Biochemist: This site on the Cellulomonas methylated-DNA--protein-cysteine methyltransferase mixes greasy side chains with acids and arginines. How does a helical minibinder cover the former without stranding charges away from water?

The target: MTVRVLATRPDGPTVHTEVGSPMGAVTLIGVGEVLTGLLLPATRERNVTAAGAYGPRDDTALTAARTQLTEYLTGERSDFDLDVHLVGSAFQVRVWEGLLRIPYGQTWSYGELAADIGYDPRTSSRAVGAANGANRIAVVVPCHRVIGANGTLTGFAAGIERKRFLLDLERPPVPAESTLF

The starting binder: MISVFDFFSLFFSLAPEFDEEDRRKLMSYYKEFGRLYKENGKKEEFTEEMEKLREKFLKFVEEYRKRKAQ

Here is the predicted structure of the unmutated complex.
């Protein structure tokens, strides 16, 4: 169905699990089946530190997120059917909820996102960009779908190469051509 | 011989080398490989179809590199 934003943190311990991906190991963080973090491998150092902070490993948790992320990364899935809980300032959460309205395969500028959430694009785009970069649930909350007005790929914590890969994955395939297959 | 997982990862490692137009072709190979992987029950073994796709993909990469080296 869709990504559902839960207003309150669910009861229970925070745990983490890991999922292999073409981009390296992805860390999923949450409570039971509620996702509260999704960390792509960033620069080597940042990912190692972040992975150690997220509760004990529990591979029985977040099973829907694990399955759906794997399907997304192989091109099988375009939408997620997951519960999430967003932890941040009121402004950050508003930005992140706005990201959820950007359709798969599309991009918005930072100014377009600012306007969507009720802010003046001319004065709020930098603050929106900062909140976008602070997103804790990469991919599922699609911060990779916001780009500069001139098409530049900035403001993505996991690095420009991973942002580009996700955008390329979401583009329509090249039409069938005998020389490709 | 590389594993199925290693082959998926190869696309990501190669992507920065390609311009935008050819990255679309690269991603088309990626998605077709993913489709074949799913059709075969997500097994680690390459099927005949996956091997043929790998061969075509590697030729595509080789031809791209020759063109760009000129």
């Amino acid at each position: 169905m869709t990504v559902r934003v839960l207003a309150t943190r669910p009861d229970g311990p925070t745990v983490h699990t890991e999922v292999g991906s073409p981009m390296g190991a992805v860390t999923l963080i949450g409570v039971g089946e509620v996702l509260t973090g999704l960390l792509l491998p960033a620069t080597r150092e940042r990912n190692v530190t972040a992975a150690g902070a997220y509760g004990p490993r529990d591979d029985t948790a977040l099973t829907a997120a694990r399955t759906q992320l794997t399907e997304y990364l192989t091109g099988e899935r375009s939408d997620f059917d997951l519960d999430v809980h967003l932890v941040g300032s009121a402004f950050q959460v508003r930005v992140w909820e706005g990201l959820l309205r950007i359709p798969y395969g599309q991009t918005w500028s930072y100014g377009e996102l600012a306007a969507d959430i009720g802010y003046d694009p001319r004065t709020s785009s930098r603050a929106v960009g900062a909140a976008n970069g602070a997103n804790r649930i990469a991919v599922v909350v699609p911060c990779h779908r916001v780009i500069g007005a001139n098409g530049t790929l900035t403001g993505f914590a996991a690095g420009i190469e991973r942002k580009r890969f996700l955008l390329d994955l979401e583009r329509p395939p090249v039409p069938a051509e005998s020389t490709l297959f | 011989m590389i594993s199925v997982f290693d082959f998926f990862s190869l696309f990501f490692s190669l992507a920065p080398e390609f311009d935008e137009e050819d990255r679309r072709k690269l991603m088309s190979y990626y998605k077709e490989f993913g489709r074949l992987y799913k059709e075969n029950g997500k097994k680690e073994e390459f099927t005949e179809e996956m091997e043929k796709l790998r061969e075509k993909f590697l030729k595509f990469v080789e031809e791209y590199r020759k063109r760009k080296a000129q």

Structural biologist: We can ask one variant at a time, comparing each with the incumbent, the best design so far. All structures and binding changes here are computed, not measured.

Biochemist: Does p.Gly34Val leave binding better or worse?

Structural biologist: Worse, by prediction. Binder Gly34, in helix 2, grazes target Thr74. Valine may crowd that spot, but the modelled complex is too uncertain to say.

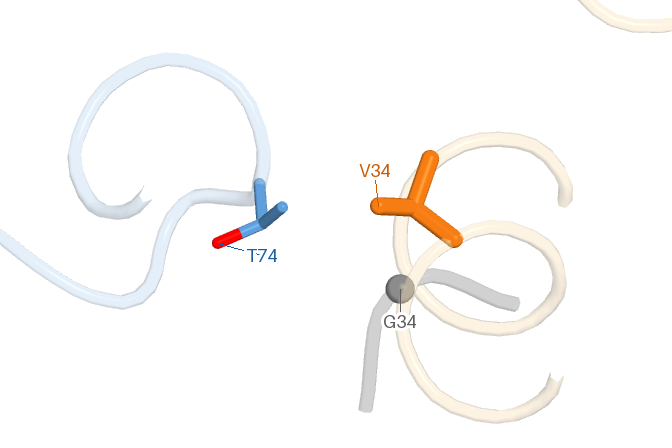
p.Gly34Val near target Thr74, with the old side chain gray, the new one orange and target residues blue. The close-ups each come from a single predicted structure, whose polar contacts are dashed; the text goes by what most predictions agree on, which may be fewer bonds.

Biochemist: Predict the consequence of p.Phe5Gln for target engagement.

Structural biologist: Probably stronger engagement. In binder helix 1, Phe5 rests against target Gly20 and Ser21, whereas glutamine finds no lasting partner. The contacts don't explain the gain, though a polar group may suit this edge better. Gln5 is carried forward.

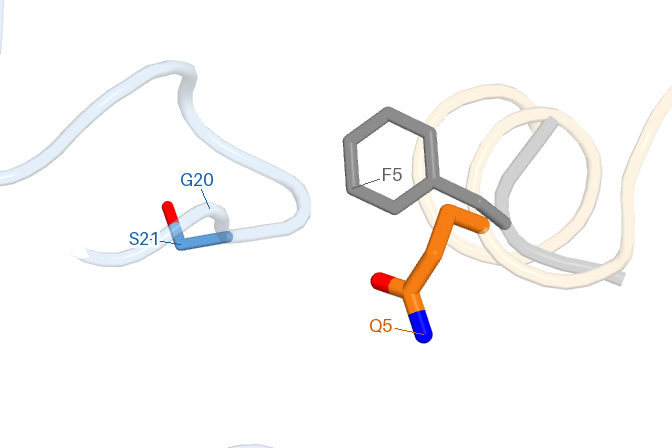
p.Phe5Gln beside target Gly20 and Ser21.

Biochemist: Is p.Lys42Glu worth synthesizing for tighter binding?

Structural biologist: Yes, the prediction favors it. This binder loop position gives up a salt bridge to target Glu76 and only brushes target Thr70. Elsewhere, binder Lys38 gains a bridge to target Glu71 and binder Arg23 settles against target Asp168, while binder Phe8 leaves target Thr74. The benefit may be indirect. Glu42 joins the incumbent.

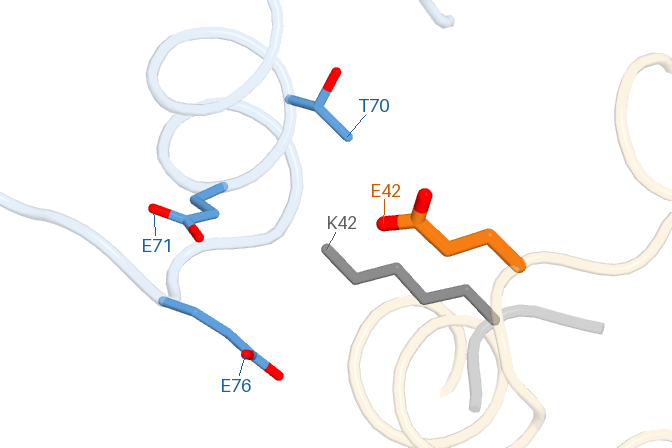
p.Lys42Glu with target Thr70, Glu71 and Glu76.

Biochemist: Tighter or looser after p.Lys25Arg?

Structural biologist: Neither, in the model. Lys25, in binder helix 2, skims target Leu180. Arginine keeps the charge and also reaches target Val174 and Ser178, but just as faintly. Lysine stays.

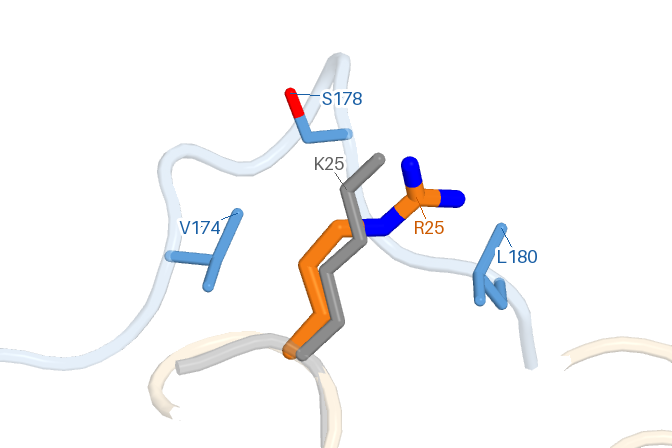
p.Lys25Arg near target Val174, Ser178 and Leu180.

Biochemist: Explain what p.Gly34Val does in the current incumbent.

Structural biologist: It is predicted to impair binding severely. Valine presses on target Thr74, which glycine only grazes. Binder Lys31 loses its hydrogen bond to the target's Arg171 backbone, and binder Lys38 loses its bridges to target Glu71 and Glu76. The branched side chain plausibly wedges the helix away.

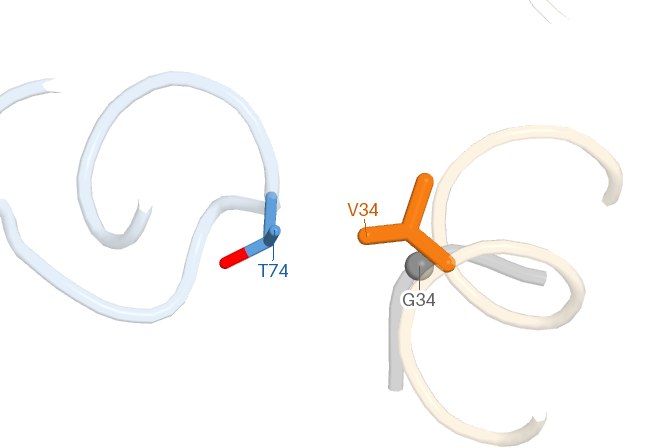
p.Gly34Val against target Thr74.

Biochemist: Is combining p.Tyr29Trp, p.Lys31Trp, p.Glu32Met and p.Glu42His an upgrade?

Structural biologist: No, a predicted downgrade. Binder position 29 shifts its backbone hydrogen bond from target Leu180 to Thr179. Binder Trp31 lies against target Gly75, Leu169 and Pro173 but lacks lysine's bonds to the backbone. Binder Met32 gives up glutamate's contact with target Phe181, and binder His42 hydrogen-bonds to target Glu76. New contacts apparently don't repay the losses, but no single substitution can be blamed.

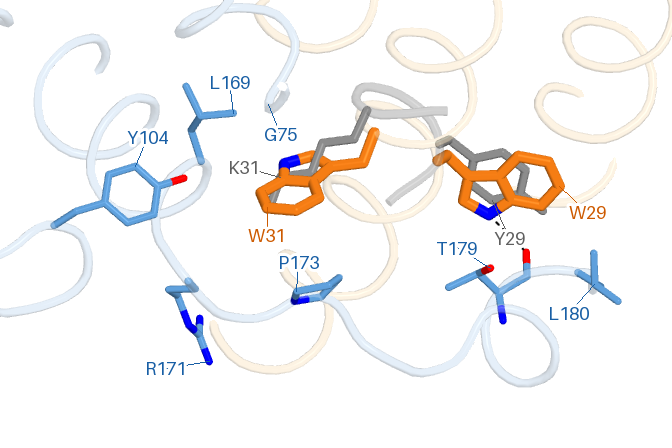
p.Lys31Trp and p.Tyr29Trp among target Gly75, Leu169, Arg171, Pro173, Thr179 and Leu180.

Biochemist: Does p.Ser28Glu bind better or worse than the incumbent?

Structural biologist: Worse, as modelled. Ser28, in binder helix 2, hardly meets the target. Glutamate contacts target Pro173, Val174 and Leu180 and hydrogen-bonds to the Val174 backbone, while binder Lys56 loses target Phe181. Holding a carboxylate among nonpolar groups may cost more than those contacts return.

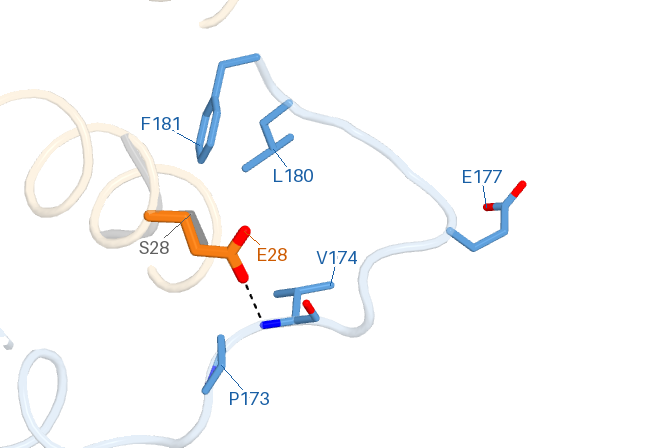
p.Ser28Glu with target Pro173, Val174, Glu177, Leu180 and Phe181.

Biochemist: What do you predict for engagement with p.Glu20Gln?

Structural biologist: Probably weaker engagement. Glu20, in binder helix 2, forms a salt bridge with target Arg171. Glutamine, similar in size but neutral, scarcely reaches it, which suggests the charge matters.

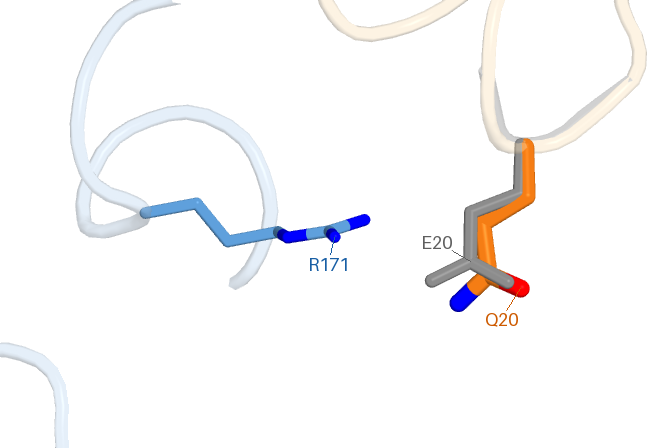
p.Glu20Gln facing target Arg171.

Biochemist: Would p.Lys38Leu be worth making?

Structural biologist: Yes, it is expected to bind more tightly. Lys38, in binder helix 2, bridges target Glu71 and Glu76. Leucine instead nestles against both and against target Thr74, presumably using their carbon atoms; exposed salt bridges often contribute little. Binder Phe8 and Phe11 also gain contact with target Pro22 and Phe165, respectively, and binder Gln5 bonds to the target's Ser21 backbone. Leu38 is kept.

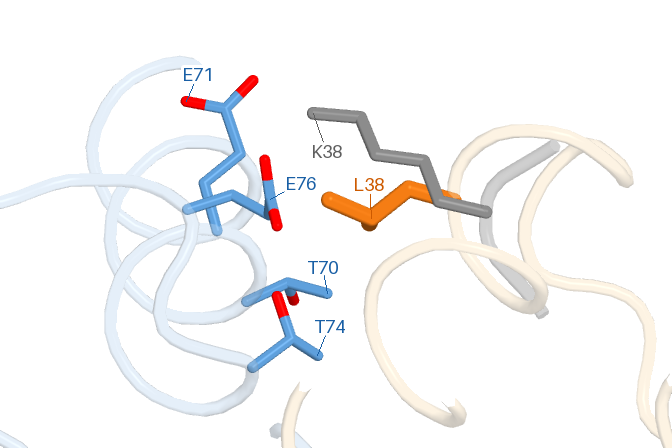
p.Lys38Leu with target Thr70, Glu71, Thr74 and Glu76.

Biochemist: With that leucine in place, is p.Gly34Val tighter or looser?

Structural biologist: Much looser, by prediction. Valine again pushes against target Thr74. Binder Leu38 picks up target Thr70, but binder Phe11, Arg23 and Arg35 lose contact with target Phe165, Asp168 and Glu76, respectively. Such scattered losses suggest the whole binder is displaced.

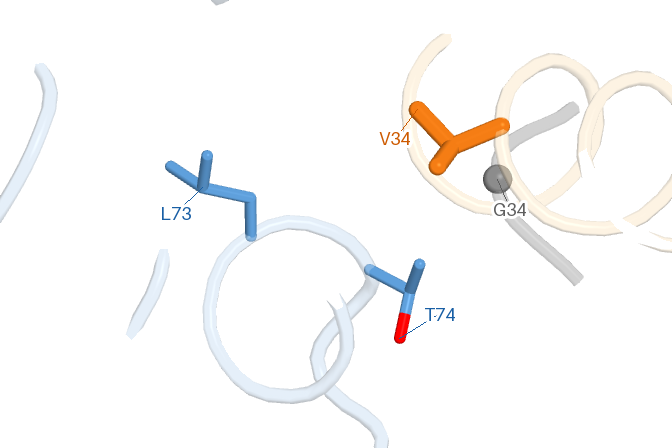
p.Gly34Val beside target Leu73 and Thr74.

Biochemist: What does p.Tyr30Phe do to binding?

Structural biologist: It impairs predicted binding greatly. Tyr30, in binder helix 2, sits among target Pro22, Leu73 and Phe165 and hydrogen-bonds to the Leu73 backbone. Phenylalanine keeps those neighbours and adds target Thr74 and Leu169, but has no hydroxyl. That probably leaves a sheltered backbone group without a partner.

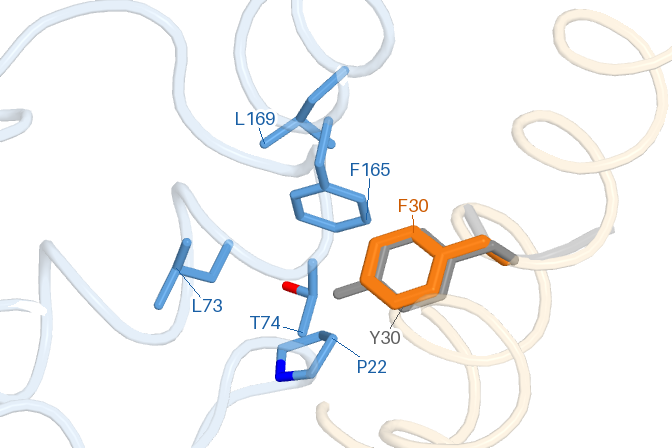
p.Tyr30Phe among target Pro22, Leu73, Thr74, Phe165 and Leu169.

Biochemist: Are p.Phe11Leu, p.Phe12Tyr, p.Gly34Ala and p.Leu38Arg together an upgrade?

Structural biologist: No, they compute as a downgrade. Binder Leu11 loses phenylalanine's contact with target Phe165. Binder Tyr12 keeps most of its neighbours and bonds to the target's Arg162 backbone. Binder Ala34 leans on target Thr74, and binder Arg38 bridges target Glu76 but leaves Glu71. Lost nonpolar contact or crowding could be responsible; this variant cannot separate them.

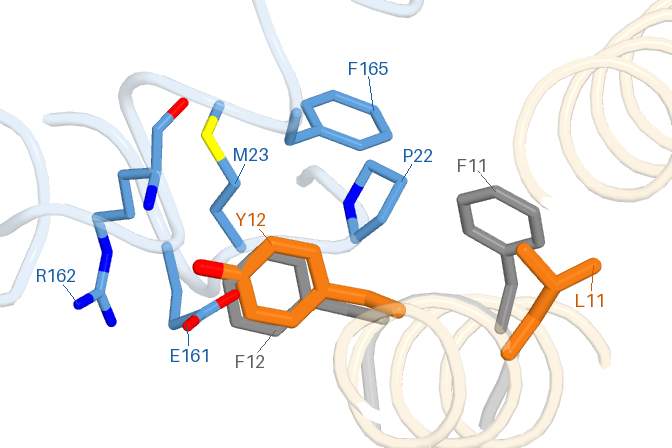
p.Phe12Tyr and p.Phe11Leu with target Pro22, Met23, Glu161, Arg162 and Phe165.

Biochemist: Better or worse with p.Lys31Ser?

Structural biologist: Far worse, in the prediction. Lys31, in binder helix 2, lies along target Leu169 and hydrogen-bonds to the backbone of target Leu169 and Arg171. Serine merely brushes target Thr74 and Glu76. As tryptophan also lacks those bonds, the position seems to need a long, flexible donor.

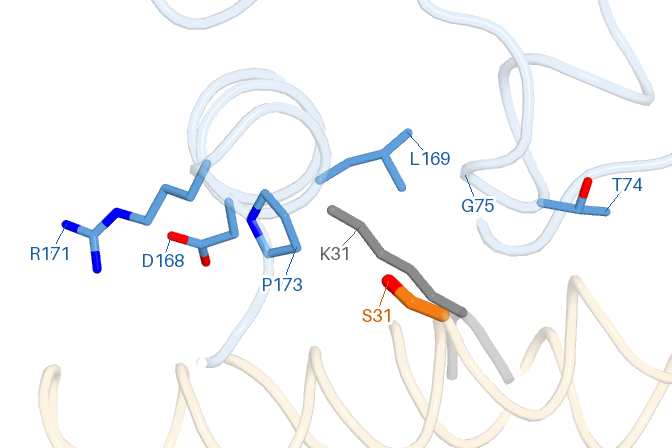
p.Lys31Ser with target Thr74, Gly75, Leu169 and Arg171.

Biochemist: Predict how p.Leu38Asn affects engagement.

Structural biologist: Probably much weaker engagement. Asparagine hydrogen-bonds to target Thr74 but gives up leucine's snug fit across target Glu71, Thr74 and Glu76, and binder Phe11 loses target Phe165. The two side chains are close in size, so leucine's nonpolar character looks important.

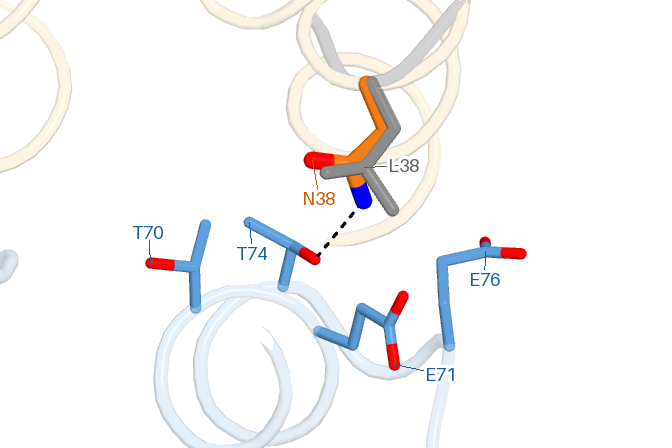
p.Leu38Asn near target Glu71, Thr74 and Glu76.

Biochemist: Is p.Arg24Gln worth synthesizing?

Structural biologist: Probably not; predicted binding looks unchanged. In binder helix 2, Arg24 bonds to the target's Pro172 backbone and touches target Val174. Glutamine bonds to target Asp168 instead and contacts target Arg171 and Val174, apparently an even trade. The incumbent stands.

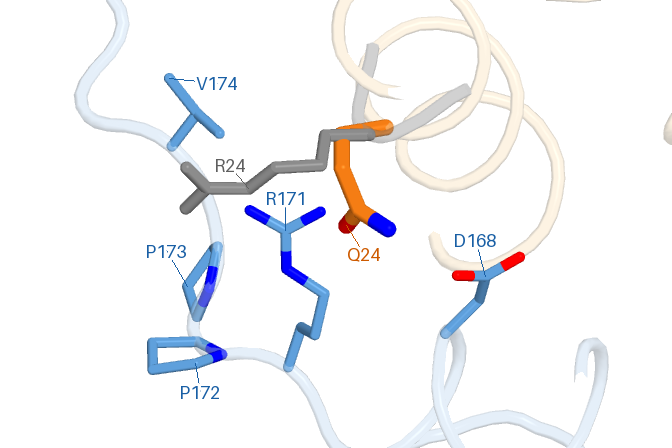
p.Arg24Gln with target Asp168, Arg171, Pro172 and Val174.

Biochemist: Tighter or looser with p.Glu20Asp, p.Arg24Gln, p.Tyr29Leu and p.Phe46Met combined?

Structural biologist: Tighter, as modelled. Binder Asp20 preserves the bridge to target Arg171, despite nearing the like-charged target Asp168, to which binder Gln24 hydrogen-bonds. Binder Leu29 meets target Phe181, where tyrosine by now has no stable contact. Loop position 46 of the binder holds no contact before or after. Gln24 alone makes little difference, and the others aren't isolated, so credit goes to the set. All four are carried forward.

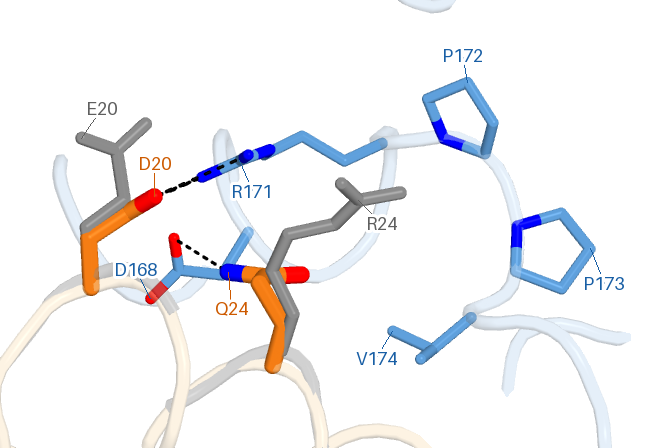
p.Arg24Gln and p.Glu20Asp with target Asp168, Arg171, Pro172 and Val174.

Biochemist: Explain the effect of p.Phe60Asn.

Structural biologist: It leaves predicted binding about the same. Phe60, in binder helix 3, rests on target Phe181, while asparagine only skirts target Thr179, Leu180 and Phe181. That ring contact seems to contribute little. Phenylalanine stays.

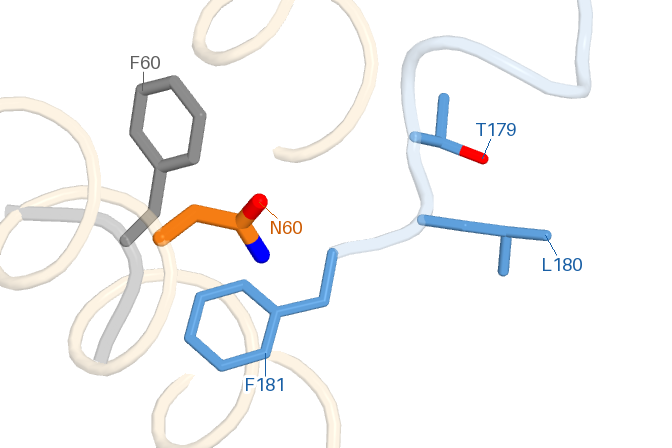
p.Phe60Asn near target Thr179, Leu180 and Phe181.

Biochemist: Is p.Tyr30Thr an upgrade over the incumbent?

Structural biologist: No, a large predicted downgrade. Threonine has a hydroxyl but lacks the reach: it just grazes target Pro22, losing target Phe165 and Leu73, backbone bond included. Binder Leu38 also leaves target Thr74. Taken with the phenylalanine result, this suggests the ring is needed to deliver the hydroxyl.

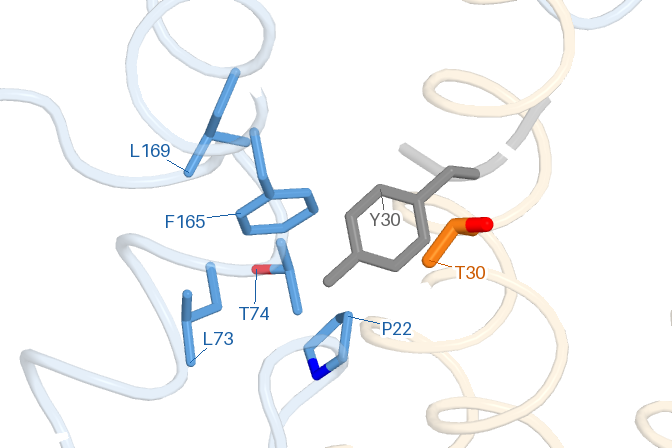
p.Tyr30Thr among target Pro22, Leu73, Thr74, Phe165 and Leu169.

Biochemist: Which design comes out best overall?

Structural biologist: The one carrying p.Phe5Gln, p.Glu20Asp, p.Arg24Gln, p.Tyr29Leu, p.Lys38Leu, p.Lys42Glu and p.Phe46Met. It is predicted to bind far better than the start, with a confidently modelled interface.

Its sequence: MISVQDFFSLFFSLAPEFDDEDRQKLMSLYKEFGRLYLENGEKEEMTEEMEKLREKFLKFVEEYRKRKAQ

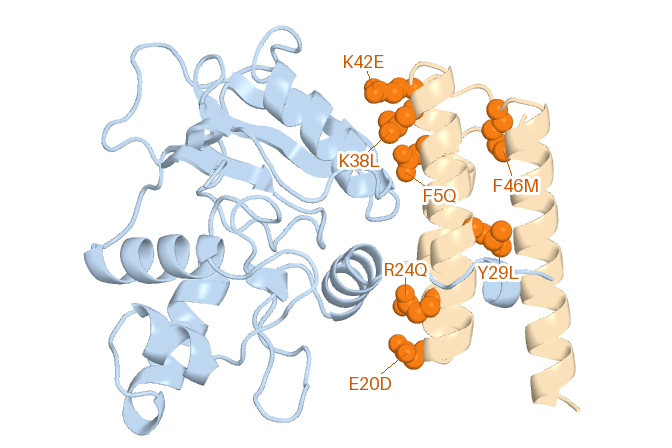
The whole final complex, with the target pale blue, the binder pale orange and side chains that differ from the start as orange spheres.

Biochemist: So what does this target want from a binder?

Structural biologist: The predictions favor a closely seated helix 2. On the binder, that means Tyr30 for its ring and its bond to the target's Leu73 backbone, Lys31 to reach the backbone of target Leu169 and Arg171, and glycine at 34 over target Thr74. They also favor leucine at binder position 38 and an acid at 20, facing target Arg171.

Binder Phe11, Phe12 and Met27 cover target Phe165, and binder Arg23 pairs with target Asp168, though none is tested alone. Gln5 and Glu42 are favored at the binder's margins for less clear reasons, while its positions 24, 25 and 60 tolerate the changes tried.

In the binder, the predictions argue against valine at 34, glutamate at 28, asparagine at 38, neutralizing 20, shortening Lys31, or taking either ring or hydroxyl from Tyr30. Extra contacts are a poor guide when they cost a well-placed hydrogen bond or crowd the helix.